# Reading a minibinder interface on a pentapeptide repeat protein

The target, a pentapeptide repeat-containing protein from Streptomyces: MGDGHGDRPARASRRHRADLYLRHRAASTGHPGRHRTGPDQAGANINGAHLKGAHLNDADLNDANVTDANLDTATLFSANLTDTHLNGADLTEANLLNANLKGADLTSAGLSYANFNGADLGHANLSDADLNNADLAEAKLITVGQVVSARPDSSTKLPKRLASDPQVQARIAAVAKLPWIP

The starting binder, a helical design of 68 residues: SEEVDEAYTLANKLWVFLKKKNDDEHKKALNDIARKYVKDDEEFVKLFKEFLEKNPEVTKAFKEYLAQ

Structure prediction before any mutation:
């Protein structure tokens, strides 16, 4: 049971400062009146940030670097995540309802139990993303190719047109046979 | 506001609870509330509270889940 708080560089790590900065900005972006006009976080570099439980509803994260960030349980309701770099990010139990993920890079992201209903996944890269228990039943523009490149299982909810697709069913069966490696 | 943040946090936790229970009916209802969201946080809080009041058995089970 490591607790992960052993690092203390001289002036707080860049990840630690980015985490604190974006948590402050996340609180600000949770107010709808503030974000009607501009992309406050567009292009931001928050690589590896610790944003568990962050309130990022309506946030504009277009083209941001969110690689390897911890967004476990974050709320991203209607967030603009177009072209966002989410490679390896942990979005376990995140709420992405109605989020715009067009062109987002979710390669190897943890998406277990994430809510993608109403989200637009057109051209998103889902290669090797963990879709265990994820809910994509009402996701928009998701394709067979995207799903079979990812790791769905029998608990993943998909749009009916994809859930019945033989390639998707074969992929789910293949993922079920992958060995669990600690 | 703290009340608005708490409402979004609880709604997300409730959604996950409903997913774990395979309660598709109430999960869909909660998603429908979110779709009617008009970018007014007070309206979301109101509708979420109404959902909890209209579904007392779900609310009771959810409270028991949170207490664990």
């Amino acid at each position: 049971m490591g607790d992960g708080h052993g690092d203390r560089p001289a002036r707080a790590s860049r990840r630690h400062r980015a985490d604190l900065y974006l948590r402050h900005r996340a609180a600000s972006t949770g107010h709808p009146g503030r974000h009607r006009t501009g992309p406050d976080q567009a292009g931001a570099n928050i690589n590896g940030a610790h944003l568990k439980g962050a309130h990022l509803n309506d946030a504009d994260l277009n083209d941001a670097n969110v690689t390897d960030a911890n967004l476990d349980t974050a709320t991203l309701f209607s967030a603009n995540l177009t072209d966002t770099h989410l490679n390896g990010a942990d979005l376990t139990e995140a709420n992405l309802l109605n989020a715009n993920l067009k062109g987002a890079d979710l390669t190897s992201a943890g998406l277990s139990y994430a809510n993608f209903n109403g989200a637009d996944l057109g051209h998103a890269n889902l290669s090797d993303a963990d879709l265990n228990n994820a809910d994509l039943a009402e996701a928009k523009l998701i394709t067979v190719g995207q799903v079979v490149s990812a790791r769905p299982d029998s608990s993943t909810k998909l749009p009916k047109r994809l859930a019945s697709d033989p390639q998707v069913q074969a992929r789910i069966a293949a993922v079920a046979k992958l060995p669990w490696i600690p | 506001s703290e009340e608005v943040d708490e409402a979004y946090t609880l709604a997300n936790k409730l959604w996950v609870f409903l997913k774990k229970k395979n309660d598709d009916e109430h999960k869909k209802a909660l998603n429908d509330i979110a779709r009617k969201y008009v970018k007014d946080d007070e309206e979301f809080v109101k509708l979420f509270k109404e959902f909890l009041e209209k579904n007392p058995e779900v609310t009771k089970a959810f409270k028991e889940y949170l207490a664990q």

The site lies in target loops and mixes aromatic residues (His55, Phe77, Tyr113), asparagines and charged groups (Glu93, Asp135, Lys157). The binder meets it mainly with its first two helices. All structures and binding outcomes here are computational predictions, not experimental measurements. Each variant is made from, and compared with, the baseline, the best design so far.

## 1. Position 8

What does Tyr8Leu do in the binder's first helix? The variant ranks lower and is dropped. Tyr8 rests against target Phe77, whereas with leucine the model cannot place the binder reliably. A smaller, nonaromatic side chain may be a poor partner for that ring.

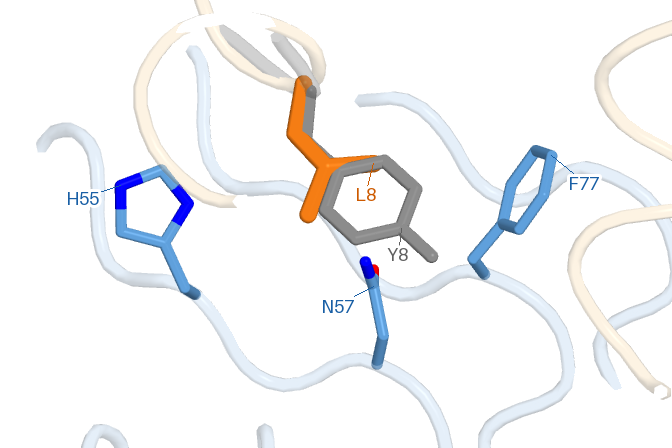
Tyr8Leu overlaid on the baseline pose near target His55, Asn57 and Phe77, with the old side chain gray, the new one orange and target residues blue. Throughout, dashed lines are the polar contacts of just the one model drawn; a bond that most other predictions lack is treated as absent in the text.

## 2. Position 15

How does Trp15Gln fare? By the model, it is less likely to bind. In helix 1, Trp15 covers target Ala114, Asn115 and Asp135. With glutamine the pose becomes uncertain, perhaps because a flexible amide cannot replace the broad indole surface.

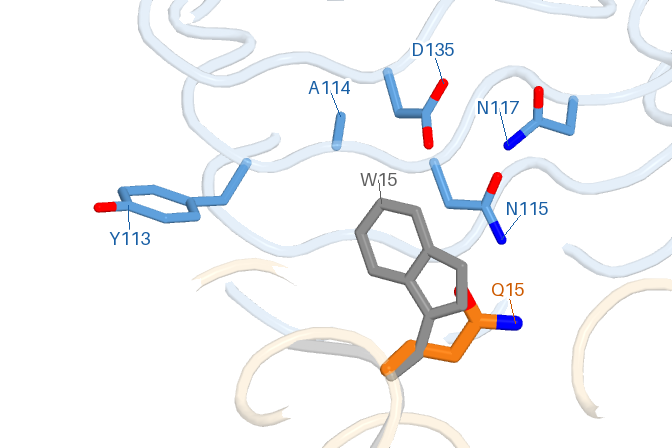
Trp15Gln overlaid on the baseline pose near target Ala114, Asn115 and Asp135.

## 3. Positions 12, 31 and 39

What follows from combining Asn12Gln, Asn31His and Lys39Gly? Predicted affinity is lower. In the baseline, Asn12 hydrogen-bonds to the backbone of target Glu93, Asn31 in helix 2 touches Leu97 and hydrogen-bonds to Asn115, and the loop residue Lys39 meets Asp58. The variant has no dependable pose, and no single mutation can be blamed.

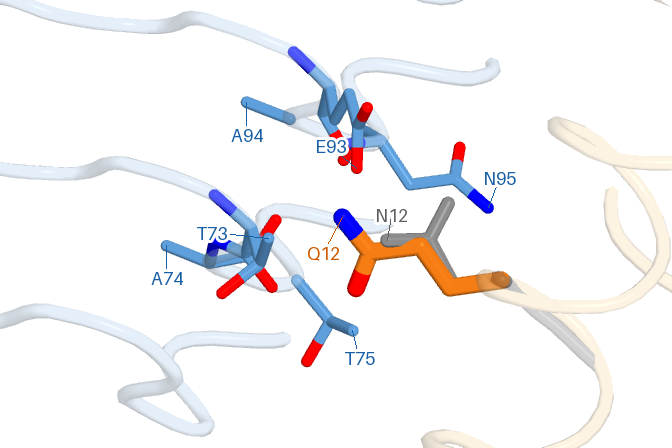
Asn12Gln overlaid on the baseline pose near target Thr73, Glu93 and Asn95.

## 4. Position 19

What happens with Lys19Met, in helix 1? It ranks far higher and becomes the baseline. Lys19 touches target Tyr113 and hydrogen-bonds to Asn133 and the Ser155 backbone. Methionine instead lies against Asn133, Asp135 and Lys157, and binder Asp24 loses its salt bridge to Lys157. Since polar bonds are lost, the gain may come from removing a positive charge near target Lys157.

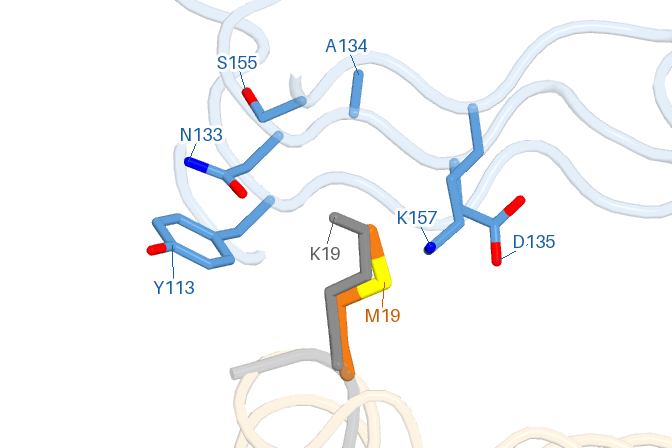
Lys19Met beside target Tyr113, Asn133, Asp135 and Lys157.

## 5. Position 34

Does Ala34Val, in helix 2, change the ranking? It stays about level, so the baseline stands. Valine keeps alanine's contact with target Phe77 and also reaches Leu97. Binder Arg35 gains a hydrogen bond to Asn98, while binder Lys39 loses a salt bridge to Asp58, so the changes may cancel.

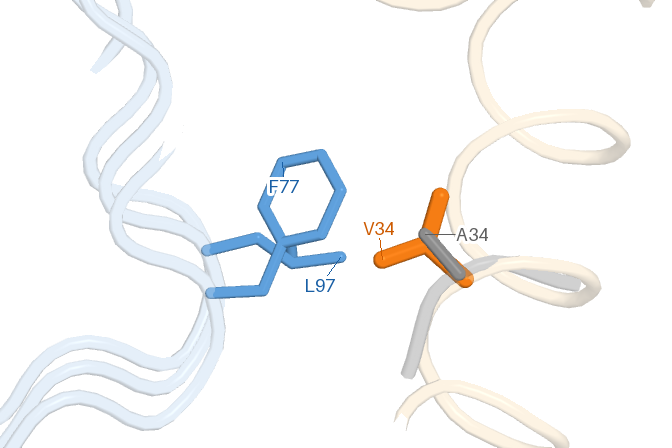
Ala34Val beside target Phe77 and Leu97.

## 6. Position 9

Where does Thr9Ile rank? It falls below the baseline. Thr9, in helix 1, hydrogen-bonds to target His55. Isoleucine has no hydroxyl and makes no lasting contact, which probably explains the decline.

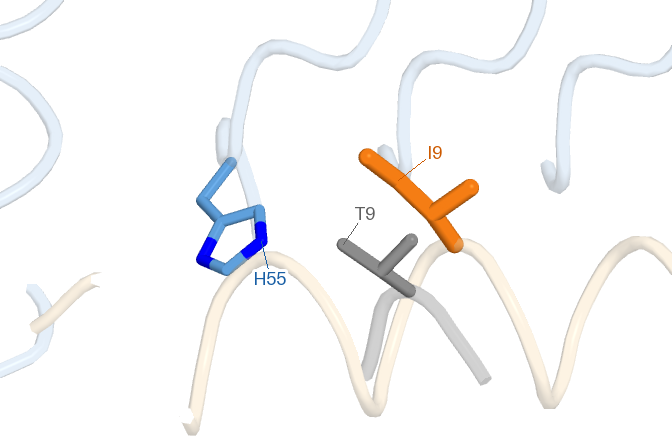
Thr9Ile beside target His55.

## 7. Positions 34, 41 and 59

What about Ala34Val together with Asp41Pro and Thr59Val? Predicted affinity is higher, and all three are kept. Val34 again touches target Phe77 and Leu97, and binder Tyr8 gains contact with His55. Positions 41 and 59, in helices 3 and 4, have no persistent target contact before or after. As Ala34Val alone is neutral, one or both probably contribute, perhaps through the binder's fold.

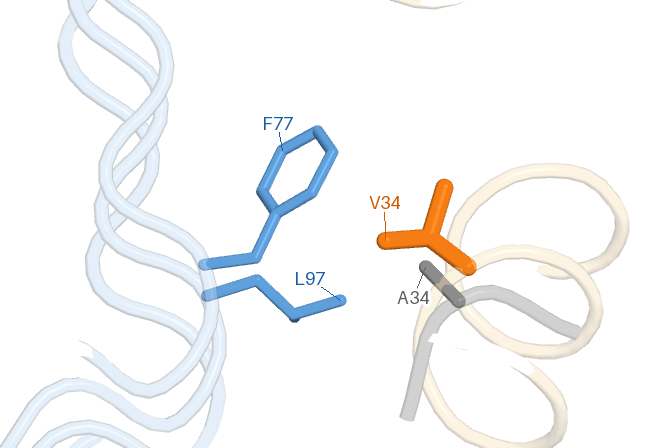
Ala34Val beside target Phe77 and Leu97.

## 8. Position 11

What is the effect of Ala11Phe, in helix 1? The model finds this variant more likely to bind, and it becomes the baseline. Alanine has no regular contact with the target, but phenylalanine reaches Phe77. The added aromatic packing seems to outweigh binder Arg35 losing touch with Leu97.

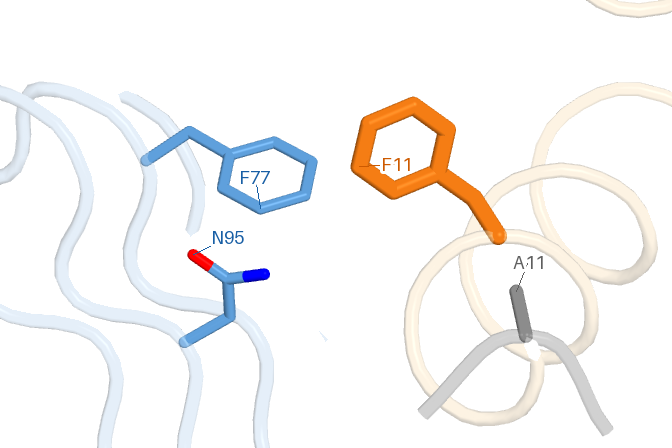
Ala11Phe beside target Phe77 and Asn95.

## 9. Position 16

How does Val16Lys compare? Its predicted affinity is much lower. Val16, in helix 1, sits against target Glu93, and lysine adds a salt bridge there. However, binder Lys20 loses its own bridge to Glu93, and binder Trp15 loses contact with Asp135. Smaller changes appear at target His55 and Ser78. The new lysine may simply compete for an occupied partner while unsettling its neighbors.

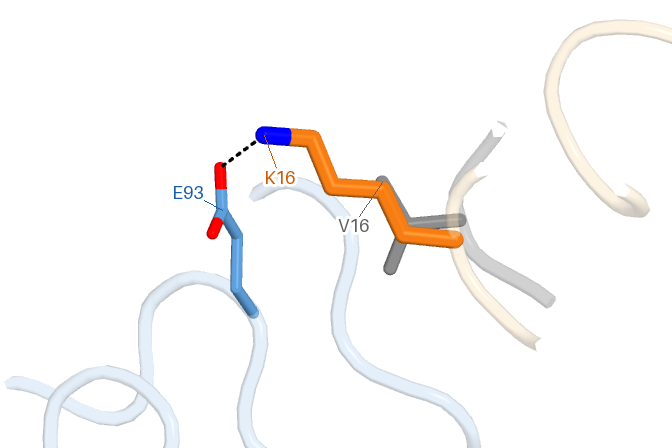
Val16Lys beside target Glu93.

## 10. Positions 19, 27 and 37

What comes of Met19Tyr, Lys27Gly and Tyr37Val? The variant ranks higher, and all three carry forward. Met19 touches only target Asp135 in this baseline. Tyrosine also reaches Tyr113, Asn133 and Lys157, and hydrogen-bonds to the backbone of Asn133 and Ala134.

In helix 2, Gly27 gives up a salt bridge to Asp135 but removes a positive charge near Lys157. Binder Asp24 regains its bridge to Lys157, while binder Asn22 loses a hydrogen bond to it. Loop position 37 makes no sustained contact either way. The credit cannot be divided from this comparison.

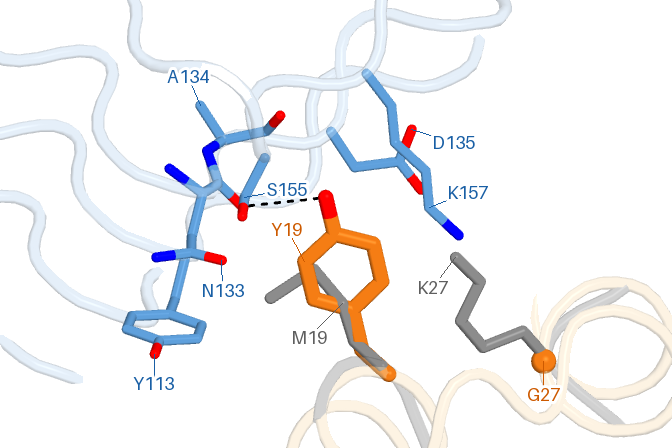
Met19Tyr and Lys27Gly beside target Tyr113, Asn133, Asp135 and Lys157.

## 11. Positions 8, 22 and 31

How do Tyr8Asn, Asn22Met and Asn31Tyr fare together? The variant is much less likely to bind, by the model, and its placement is unresolved. In the baseline, Tyr8 touches target His55 and Phe77, the loop residue Asn22 grazes Lys157, and Asn31 meets Leu97 and hydrogen-bonds to Asn115. Losing Tyr8 echoes variant 1, though the other mutations may also matter.

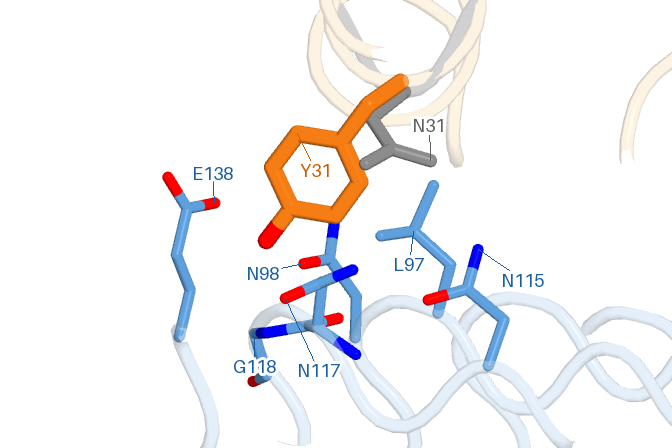
Asn31Tyr overlaid on the baseline pose near target Leu97, Asn98 and Asn115.

## 12. Positions 8, 16 and 44

What results from Tyr8Trp, Val16Thr and Phe44His? The ranking drops sharply. Trp8 keeps tyrosine's contact with target His55 but loses Phe77, and His44 in helix 3 only brushes Phe77, which Phe44 rests against in the baseline. Thr16 still meets Glu93, while binder Asp5 loses a hydrogen bond to His55. Thinner packing around Phe77 is a plausible cause, though no mutation is isolated.

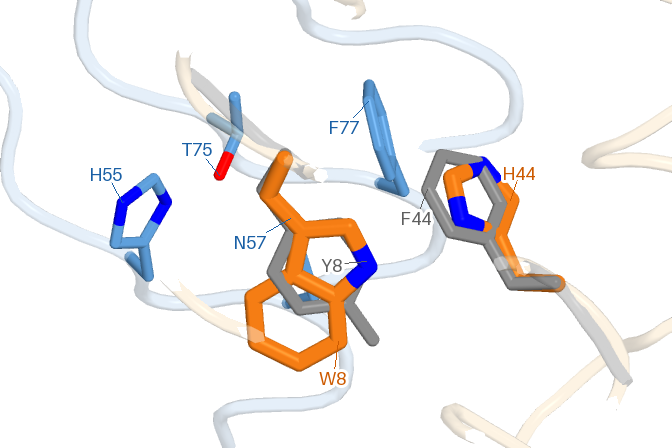
Tyr8Trp and Phe44His beside target His55 and Phe77.

## 13. Position 15

What does Trp15Leu do? Predicted affinity is far lower. Tryptophan spans target Asn115 and Asp135, whereas leucine reaches only Asn115, and binder Asp5 loses a hydrogen bond to His55. Alongside variant 2, this suggests that the large ring matters more than hydrophobicity alone.

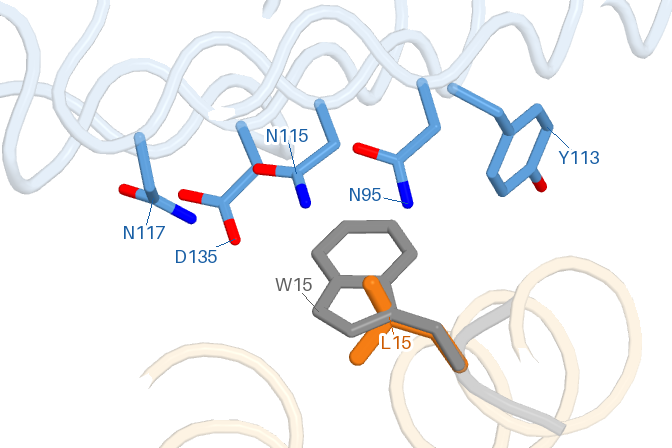
Trp15Leu beside target Asn115 and Asp135.

## 14. Position 12

Where does Asn12Glu land in the ranking? It comes in far lower. In this baseline, Asn12 in helix 1 hydrogen-bonds to target Asn95 and the backbone of Thr73 and Glu93. Glutamate keeps the Asn95 bond and the contact with Thr75, but the backbone bonds vanish and the binder shifts. A carboxylate cannot donate to backbone carbonyls, and it may also be repelled by Glu93.

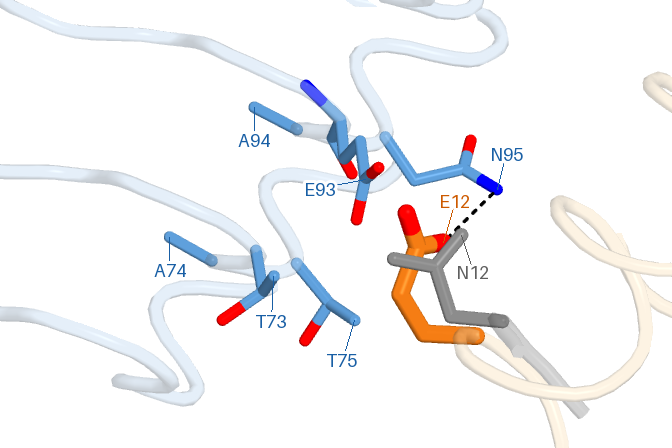
Asn12Glu beside target Thr73, Thr75, Glu93 and Asn95.

## 15. Position 19

What happens with Tyr19Ala? Predicted affinity is about the same, and tyrosine stays. Alanine gives up the backbone hydrogen bonds and the contacts with target Asn133, Asp135 and Lys157, and just skims Tyr113. Those interactions apparently add little, which fits the idea that variant 4 gains by removing lysine.

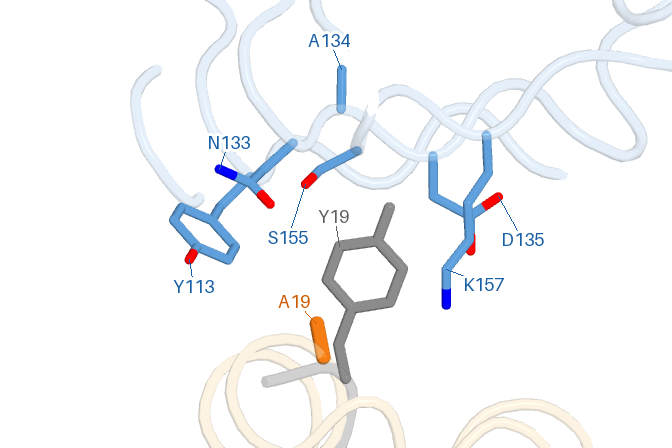
Tyr19Ala beside target Tyr113, Asn133, Asp135 and Lys157.

## 16. Positions 5, 15 and 19

How do Asp5Leu, Trp15Ser and Tyr19His perform? This variant ranks much lower. In helix 1, Leu5 keeps the packing and backbone hydrogen bond with target His55 but loses aspartate's side-chain bond. Ser15 loses Asp135 and scarcely reaches Asn95 and Asn115. His19 retains Tyr113, Lys157 and the Asn133 backbone bond, and adds a hydrogen bond to Lys157. Given variants 2 and 13, losing Trp15 is the likeliest cause.

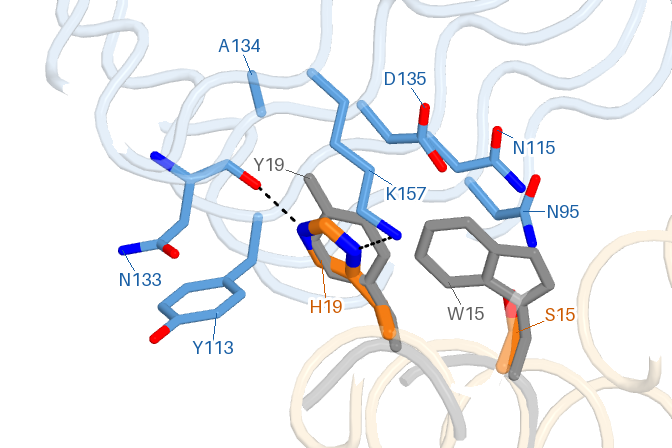
Tyr19His and Trp15Ser beside target Tyr113, Asn115, Asp135 and Lys157.

## What the predictions favor

The best design is variant 10, which ranks far above the start and has a confidently modelled interface: SEEVDEAYTLFNKLWVFLYKKNDDEHGKALNDIVRKVVKDPEEFVKLFKEFLEKNPEVVKAFKEYLAQ

It carries Ala11Phe, Lys19Tyr, Lys27Gly, Ala34Val, Tyr37Val, Asp41Pro and Thr59Val.

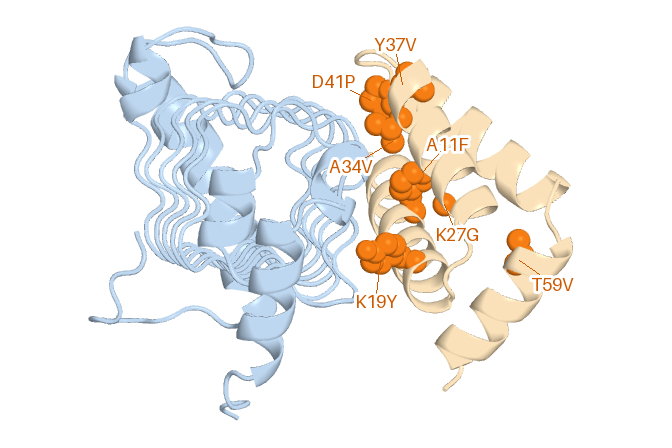
The final complex, with the target pale blue, the binder pale orange and side chains that differ from the start as orange spheres.

The predictions favor a binder whose first helix carries most of the interface. Target Phe77 suits an aromatic surround, supplied by binder Tyr8 and Phe11, with Phe44 and Val34 alongside. Binder Trp15 provides a broad ring over target Asn115 and Asp135. Short polar side chains suit positions 9 and 12, where threonine bonds to target His55 and asparagine to the target backbone.

Position 19 does well uncharged, and its size seems to matter little. Binder Val16 leaves target Glu93 to pair with binder Lys20. Binder Asn31 seems worth retaining, though it is changed only in combinations.

The model disfavors replacing Tyr8, shrinking Trp15, losing the hydroxyl at 9, glutamate at 12, and lysine at 16 or 19. An extra salt bridge or hydrogen bond does not by itself promise higher predicted affinity.